Engineer: Which surface does this minibinder cover? The target is a DNA-binding CsgD family transcriptional regulator from Acetobacteraceae, possibly just one domain of it.

Target: MGHDWVAHYMAQGYARIDPFYEHCMTPGRSMPTGAAHLAALRHLDPRQQRLIEEAGEAGFHSGFSLMLPGQPGVAWNIGSGLQPEALARLRLALGESLPLALRLLQMRLDAPPPLTAREAEVLEWLAEGLRTKEIAHRMAITPVTVELHLRSARTKLGARTRDQALLQAVLRGMVRPYGRPGRG

Starting binder: MTINLVEIEFKGDKIYIFIYDFDKKKKKKKKDDDDDLKDNDIFKKIAEIIAEVQDGDPDSVTFKLYQRIDTA

This is the structural model for those sequences.
Amino acid sequence: MGHDWVAHYMAQGYARIDPFYEHCMTPGRSMPTGAAHLAALRHLDPRQQRLIEEAGEAGFHSGFSLMLPGQPGVAWNIGSGLQPEALARLRLALGESLPLALRLLQMRLDAPPPLTAREAEVLEWLAEGLRTKEIAHRMAITPVTVELHLRSARTKLGARTRDQALLQAVLRGMVRPYGRPGRG
Amino acid sequence: MTINLVEIEFKGDKIYIFIYDFDKKKKKKKKDDDDDLKDNDIFKKIAEIIAEVQDGDPDSVTFKLYQRIDTA
């Protein structure tokens, strides 16, 4: 149902007309969504109202949109088959647990691929100030192999430079810049 | 743009969380994993609240995560 709705949404080009797009650009606001809320959305043009009606046929009777602070370009829409009053009670009961859960979910969705042990070790030596040849010596591998690990780490982390890769790895807790392997 | 979906099911009722990421680059569809979201304390709390409001057992709340790459 929801998976089929996403496919239909994309096929119809609904992203261009979806009315909660505008609320995504307004921090701290939310907007009721879902077919049960159409009476409050009569100002929308006919194609937008049809979008909401079709969502209702797909099981989105009630819902609300949400934009979380500090996440520009990301919008959340909660939809349900529940009556609006039941969804409102659930939303109140969830309170701040809801935005926290959504932030954790986004962090999971944004997580880079894990580093191999060798990639992490190369970055940890880089943090110690070692150059490629010195790292290769410490790890008993070639300088070419060190560069391959650095390139792989940069790709996984979406980084353009080895220093950016190290920064990202540290910020994400993937390496320990003040602790060498074996020091703890 | 990427759309990701979490489907929450409890006693036949479904709640959907749609995540629209307008800045995300194209990615291949991630391999579908069975939901392990309940291993996290906050999602366990979410399940407990859903069950309490709906007068049921939190162990019967399920989460399914679907990741979709979209290049309109």
């Amino acid at each position: 149902m929801g998976h089929d709705w996403v496919a239909h949404y994309m096929a119809q080009g609904y992203a261009r007309i979806d009315p909660f797009y505008e609320h995504c650009m307004t921090p701290g606001r939310s907007m009721p969504t879902g077919a049960a809320h159409l009476a409050a959305l009569r100002h929308l043009d006919p194609r937008q109202q049809r979008l909401i009606e079709e969502a209702g046929e797909a099981g989105f009777h009630s819902g609300f949109s949400l934009m979380l602070p500090g996440q520009p370009g990301v919008a959340w829409n909660i939809g349900s088959g529940l009556q609006p009053e039941a969804l409102a009670r659930l939303r109140l009961a969830l309170g701040e647990s809801l935005p926290l859960a959504l932030r954790l979910l986004q962090m999971r969705l944004d997580a880079p691929p894990p580093l191999t042990a060798r990639e992490a070790e190369v970055l940890e030596w880089l943090a110690e100030g070692l150059r490629t040849k010195e790292i290769a010596h410490r790890m008993a591998i070639t300088p070419v192999t060190v560069e391959l690990h650095l390139r792989s780490a940069r790709t996984k982390l979406g980084a353009r430079t080895r220093d950016q890769a190290l920064l990202q790895a540290v910020l994400r807790g993937m390496v320990r810049p003040y602790g060498r392997p074996g020091r703890g | 743009m990427t759309i990701n979906l979490v489907e929450i099911e409890f006693k036949g009722d479904k709640i959907y969380i749609f995540i629209y990421d307008f800045d995300k680059k194209k990615k291949k569809k991630k391999k579908d994993d069975d939901d392990d979201l309940k291993d996290n304390d906050i999602f366990k709390k979410i399940a407990e609240i859903i069950a309490e409001v709906q007068d049921g057992d939190p162990d019967s709340v399920t989460f399914k995560l679907y990741q979709r790459i979209d290049t309109a």

Analyst: It covers an exposed strand and the helices on either side. The binder's second strand pairs with the target's strand around A75 to G79, its helix lies along the largely hydrophobic stretch from target L90 to L104, and its first strand reaches the target's N-terminal helix. Every structure and every gain, loss or tie here is computed, not measured. Each design is compared with the reference, the best so far.

Engineer: Binder F43, in the helix, rests on target A101. What does F43->Y do?

Analyst: Predicted binding is unchanged. The ring stays on A101 and the hydroxyl hydrogen-bonds to that residue's backbone, which may only repay the cost of taking it out of water. The starting binder remains the reference.

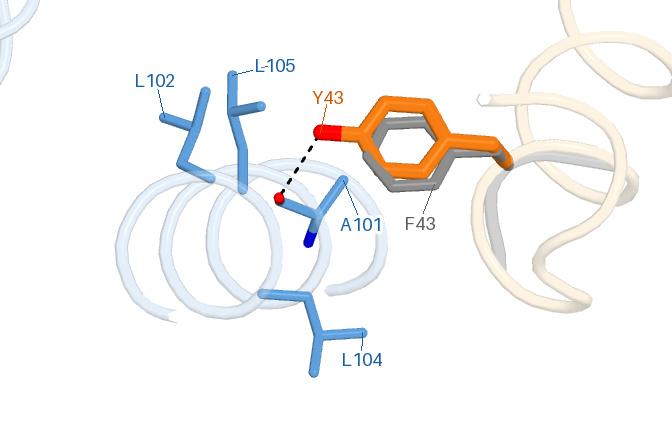
F43->Y near target A101, with the old side chain gray, the new one orange and target residues blue. These views use one predicted model apiece and draw its polar contacts as dashes; the description keeps to bonds found in a majority of the models.

Engineer: And I19->Y? That second-strand isoleucine touches target W76, L105 and L109.

Analyst: It ranks better and becomes the reference. Tyrosine keeps W76 and L109, trades L105 for V74 and Q106, and hydrogen-bonds to target D110. A long ring with a polar tip plausibly suits a hydrophobic patch with an acidic rim.

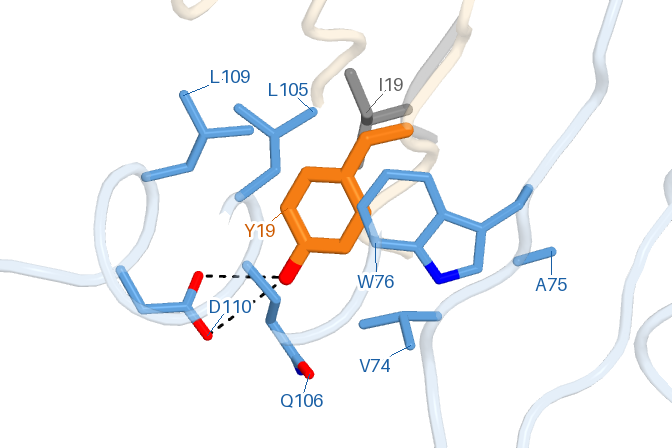
I19->Y among target V74, W76, L105, Q106, L109 and D110.

Engineer: What about Y19->G/F22->T/Q54->K? Y19 has those contacts, loop residue F22 lies against target Y21, C24, M25 and G73 to A75, and helix residue Q54 grazes L82.

Analyst: It ranks about level, so the reference stands. G19 hardly reaches the target, and K54 still only grazes it. T22 keeps Y21 and the backbone bond to G73, adding another hydrogen bond there. The contacts don't explain why losing two rings costs so little, and the result cautions against calling Y19 essential.

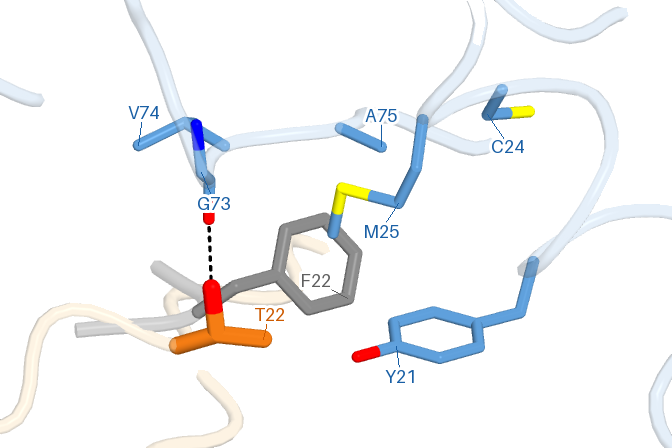
F22->T beside target Y21, M25 and G73.

Engineer: Take Y16->E/I17->L/F22->L. Besides F22's patch, that involves strand residues Y16, on target G2, F60 and G79, and I17, on W76, I78 and L102.

Analyst: That brings a large predicted loss and is dropped. The binder sits in a different pose, with no lasting contact from E16 or L17, and L22 on target V6 and M10. A charge beside F60 and the loss of a strand-favoring isoleucine could both disturb the pairing, but neither is isolated.

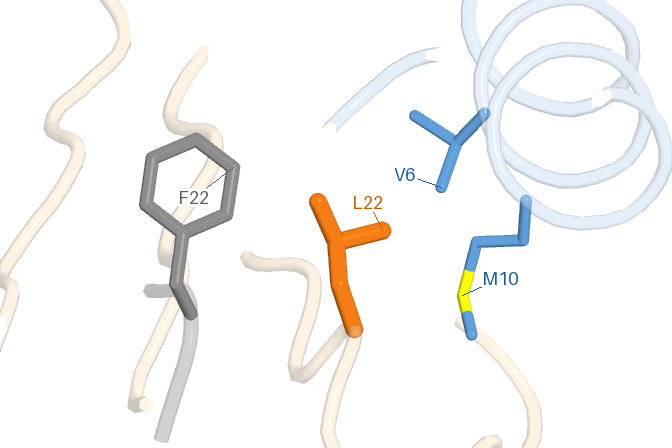
F22->L near target V6 and M10, with the old binder laid onto the new pose.

Engineer: Binder Y20 touches target F20 and A75 and pairs with the A75 backbone. How does Y20->V fare?

Analyst: There is no predicted gain or loss, and Y20 stays. Valine gives up the packing but preserves the backbone bond, which is probably what matters here.

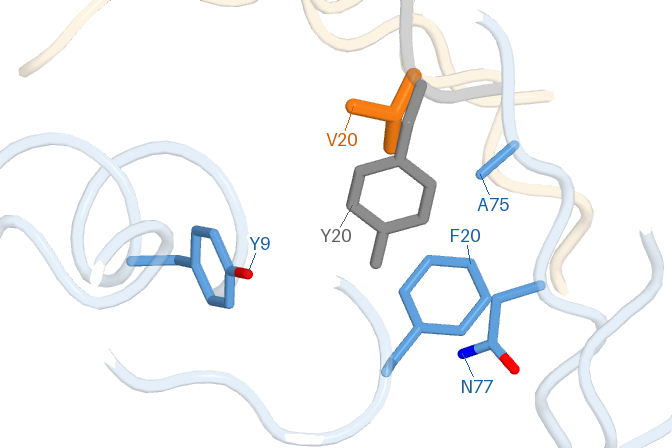
Y20->V near target F20 and A75.

Engineer: And N4->S/D13->G/Q67->K? Binder N4 and Q67 both touch target L109, while D13 touches L82.

Analyst: Predicted binding is improved, and this is the new reference. S4 and K67 stay on L109, and G13 leaves the target. Binder I15 moves from L82 to L90, E7 bonds to the target's G2 backbone, and K26 forms a salt bridge with D110, though K14 loses its backbone bond to G81. Glycine may ease the turn into the second strand, but no single swap can take the credit.

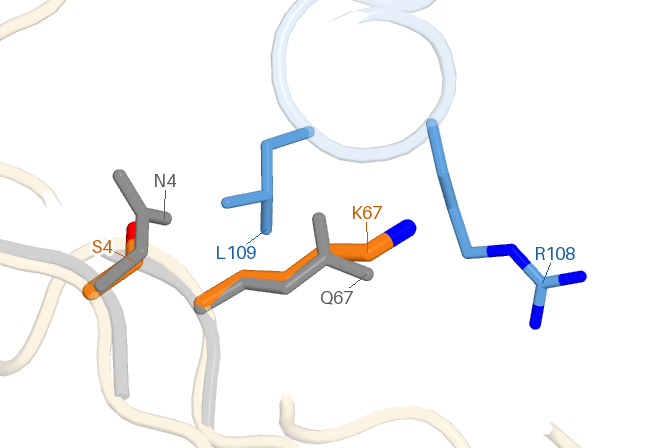
Q67->K and N4->S near target R108 and L109.

Engineer: Binder Q54 only brushes target L82. What happens with Q54->F?

Analyst: The design ties with the reference and isn't kept. The ring meets target L82 and L90, while binder K26 loses its salt bridge. Extra hydrophobic contact at this edge seems to buy little.

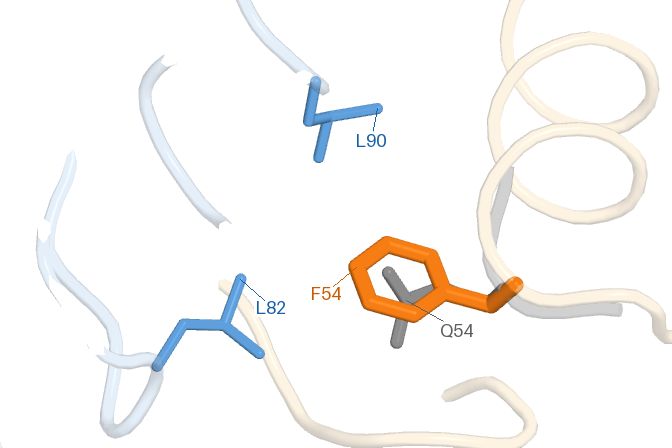
Q54->F beside target L82 and L90.

Engineer: How about K14->R, where the binder's lysine skims target G79 to G81?

Analyst: Predicted binding holds steady, so K14 stays. The backbone bond to G81 returns, but the charge is the same, and that bond apparently adds little.

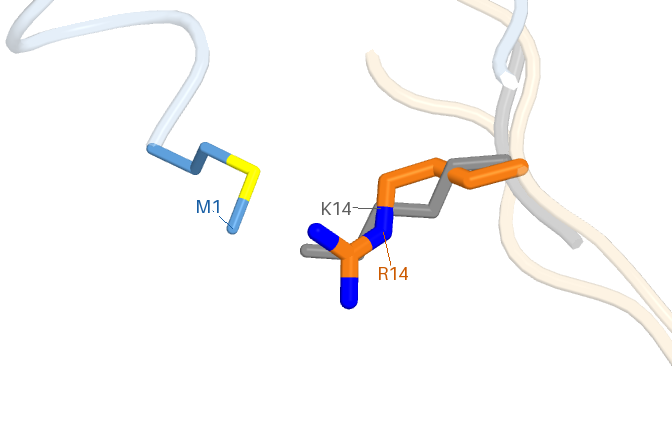
K14->R with target M1 nearby.

Engineer: Consider K26->L/I50->E/I69->L. K26 pairs with target D110, helix residue I50 touches L90, and loop residue I69 touches target H3, V6 and A7.

Analyst: It ranks far worse and is set aside. L26 loses the salt bridge, L69 shifts to target V6 and M10, and E50 sits against L90. Binder F43 and I46 lose A101 and S97, respectively. A charge against leucine may unsettle the helix, though the swaps aren't separated.

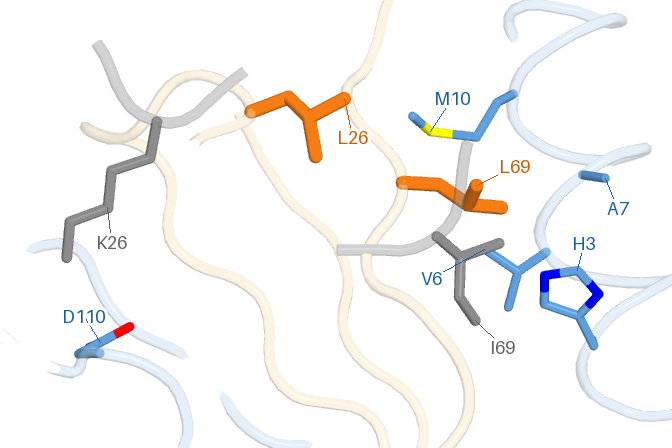
I69->L and K26->L with target H3, V6, A7, M10 and D110.

Engineer: What if K26->D alone replaces that partner of target D110?

Analyst: Predicted binding is unchanged, and the reference keeps K26. D26 makes no stable contact, but binder K24 takes over the salt bridge. The lysine-rich loop seems able to supply a substitute, so losing K26 is unlikely to explain the previous result by itself.

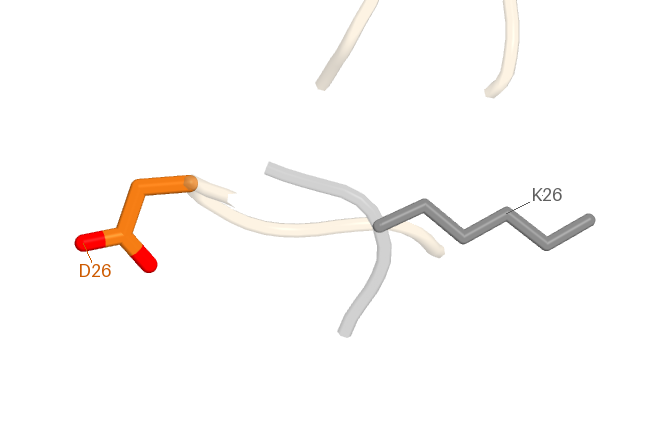
K26->D, with the old binder laid onto the new pose and no target residue close enough to draw.

Engineer: Binder I42, in the helix, sits against target L100, A101 and L104. What does I42->G do?

Analyst: Predicted binding is sharply reduced, so I42 stays. Glycine holds none of those contacts, the pose shifts, and binder Y16 and F18 lose packing against the target's strand. Removing the side chain probably frees an anchor, and glycine also tends to destabilize helices.

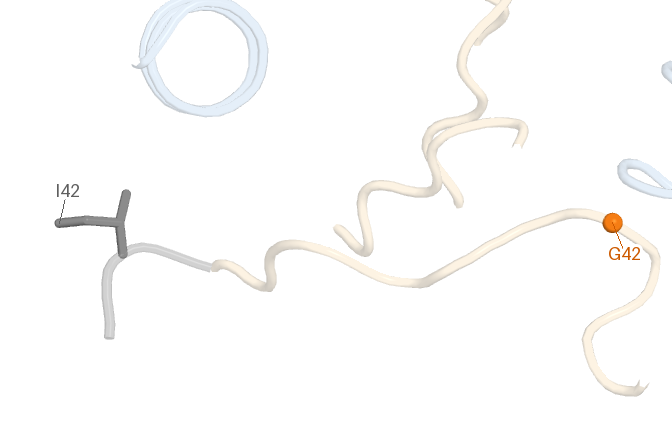
I42->G, with the old binder laid onto the new pose and no target residue near enough to show.

Engineer: And V6->E, where the binder's first strand touches target L105?

Analyst: The predicted loss is large, and the swap is rejected. No reliable pose emerges, so new contacts can't be read. Burying a carboxylate against leucine is the likely problem, and the binder's own fold might suffer too.

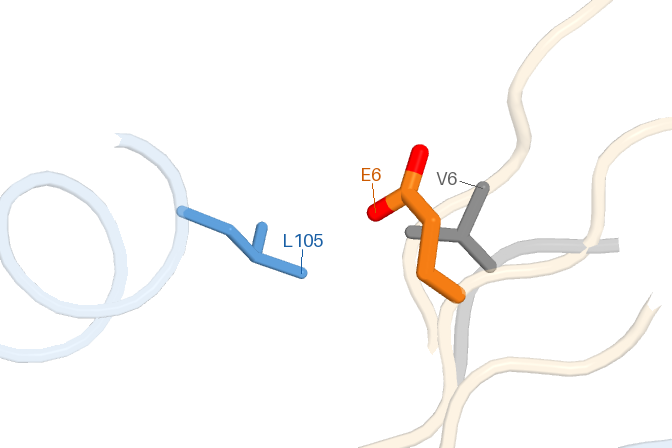
Binder V6->E with target L105.

Engineer: What of I46->V/I49->T/Y66->F? In the helix, I46 touches target L94, S97 and A101, and I49 touches A93 and L94. Third-strand Y66 touches H3.

Analyst: It ranks much the same and isn't carried forward. V46 retains only L94, while T49 and F66 keep their partners. Smaller branched residues appear to cover enough of this surface.

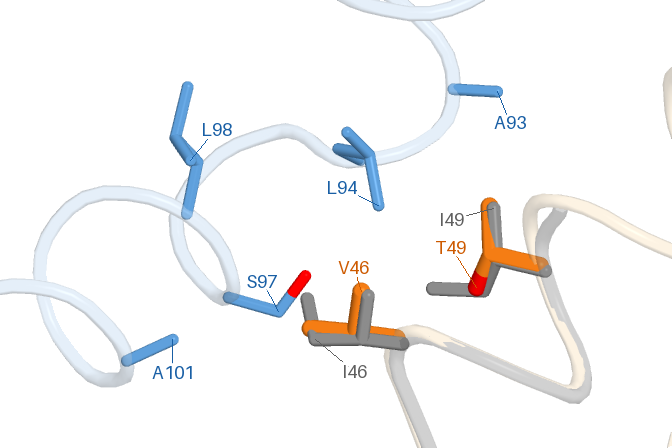
I46->V and I49->T along target A93, L94, S97 and A101.

Engineer: Near the binder's end, T71 touches target M10 and A11. How does T71->D compare?

Analyst: The result is neutral, leaving the reference in place. D71 keeps only M10, and the K26 salt bridge disappears. This tail can probably keep a charge in water.

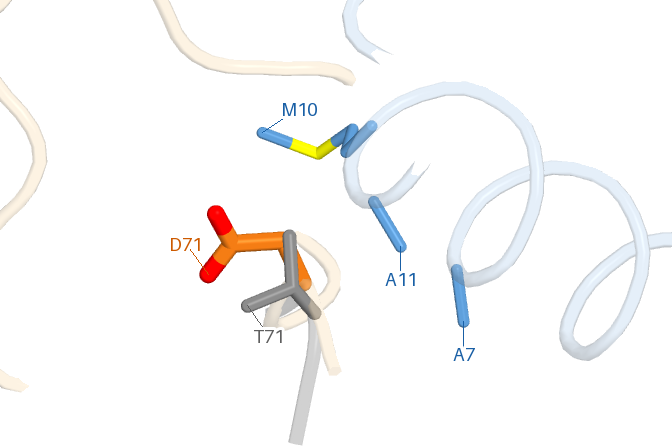
T71->D near target M10 and A11.

Engineer: And Y66->F by itself, at the ring touching target H3?

Analyst: Predicted binding doesn't move, and Y66 stays. Phenylalanine makes the same contact, so the hydroxyl looks dispensable.

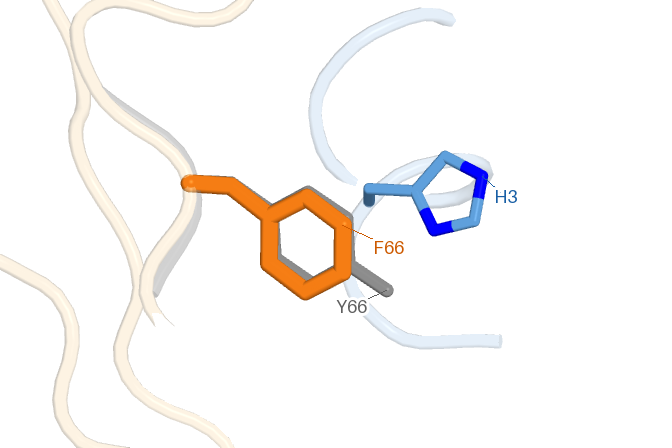
Y66->F beside target H3.

Engineer: How does Y16->S/I42->T/I69->A rank? Y16 covers target G2, F60 and G79, I42 covers L100, A101 and L104, and I69 covers target H3, V6 and A7.

Analyst: About even with the reference, which is retained. S16 keeps F60 and the G79 backbone bond, T42 keeps all its partners, and A69 just brushes target V6. Unlike glycine, threonine has a branched side chain, which may be enough at 42. Position 16 apparently needs no ring in this combination.

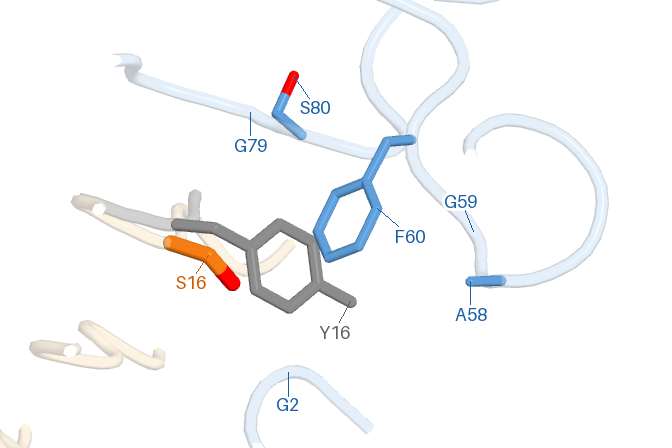
Y16->S near target G2, F60 and G79.

Engineer: What about I3->L/F18->L/R68->S? Binder I3 touches target V6, Y9 and M10. F18 touches target V6 and F60 and pairs with N77, and R68 bonds to the L109 backbone.

Analyst: It ranks neither better nor worse and isn't adopted. L3 loses Y9 and S68 lets go of the target, but L18 preserves the ring's contacts and backbone bond. Leucine seems an adequate filler on this face.

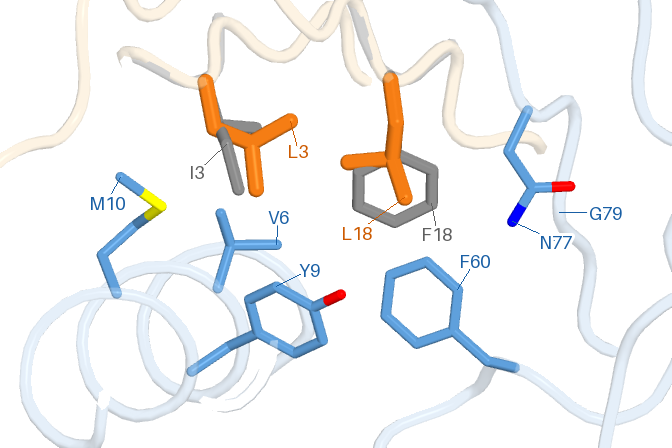
F18->L and I3->L among target V6, Y9, M10, F60 and N77.

Engineer: So which design is best overall?

Analyst: The one carrying I19->Y and N4->S/D13->G/Q67->K. It ranks better than the start, with a confidently predicted interface.

Final binder: MTISLVEIEFKGGKIYIFYYDFDKKKKKKKKDDDDDLKDNDIFKKIAEIIAEVQDGDPDSVTFKLYKRIDTA

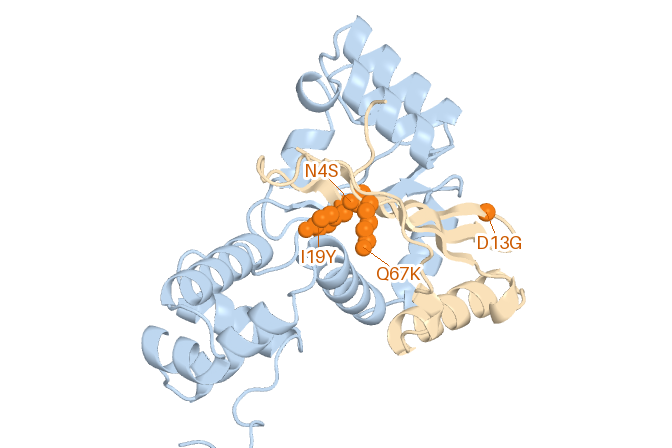
The whole final complex, with the target pale blue, the binder pale orange and side chains that differ from the start as orange spheres.

Engineer: What does this target want from a binder?

Analyst: The predictions favor backbone pairing from binder positions 16, 18, 20 and 22 to target G79, N77, A75 and G73, with some freedom in side-chain size. They favor tyrosine over isoleucine at 19, reaching D110, although glycine passes in one combination. They also favor S4, G13 and K67 as a set.

Beside the strand, the modelled interface rests on a hydrophobic binder residue 6 against L105, a branched side chain at 42 against L100, A101 and L104, and nonpolar contact from 17, 46 and 50. Glutamate at 6 and glycine at 42 are the clearest things to avoid. Glutamate at 16 or 50 is suspect, but appears only alongside other swaps. Added contacts at 14, 43 and 54 bring no predicted gain.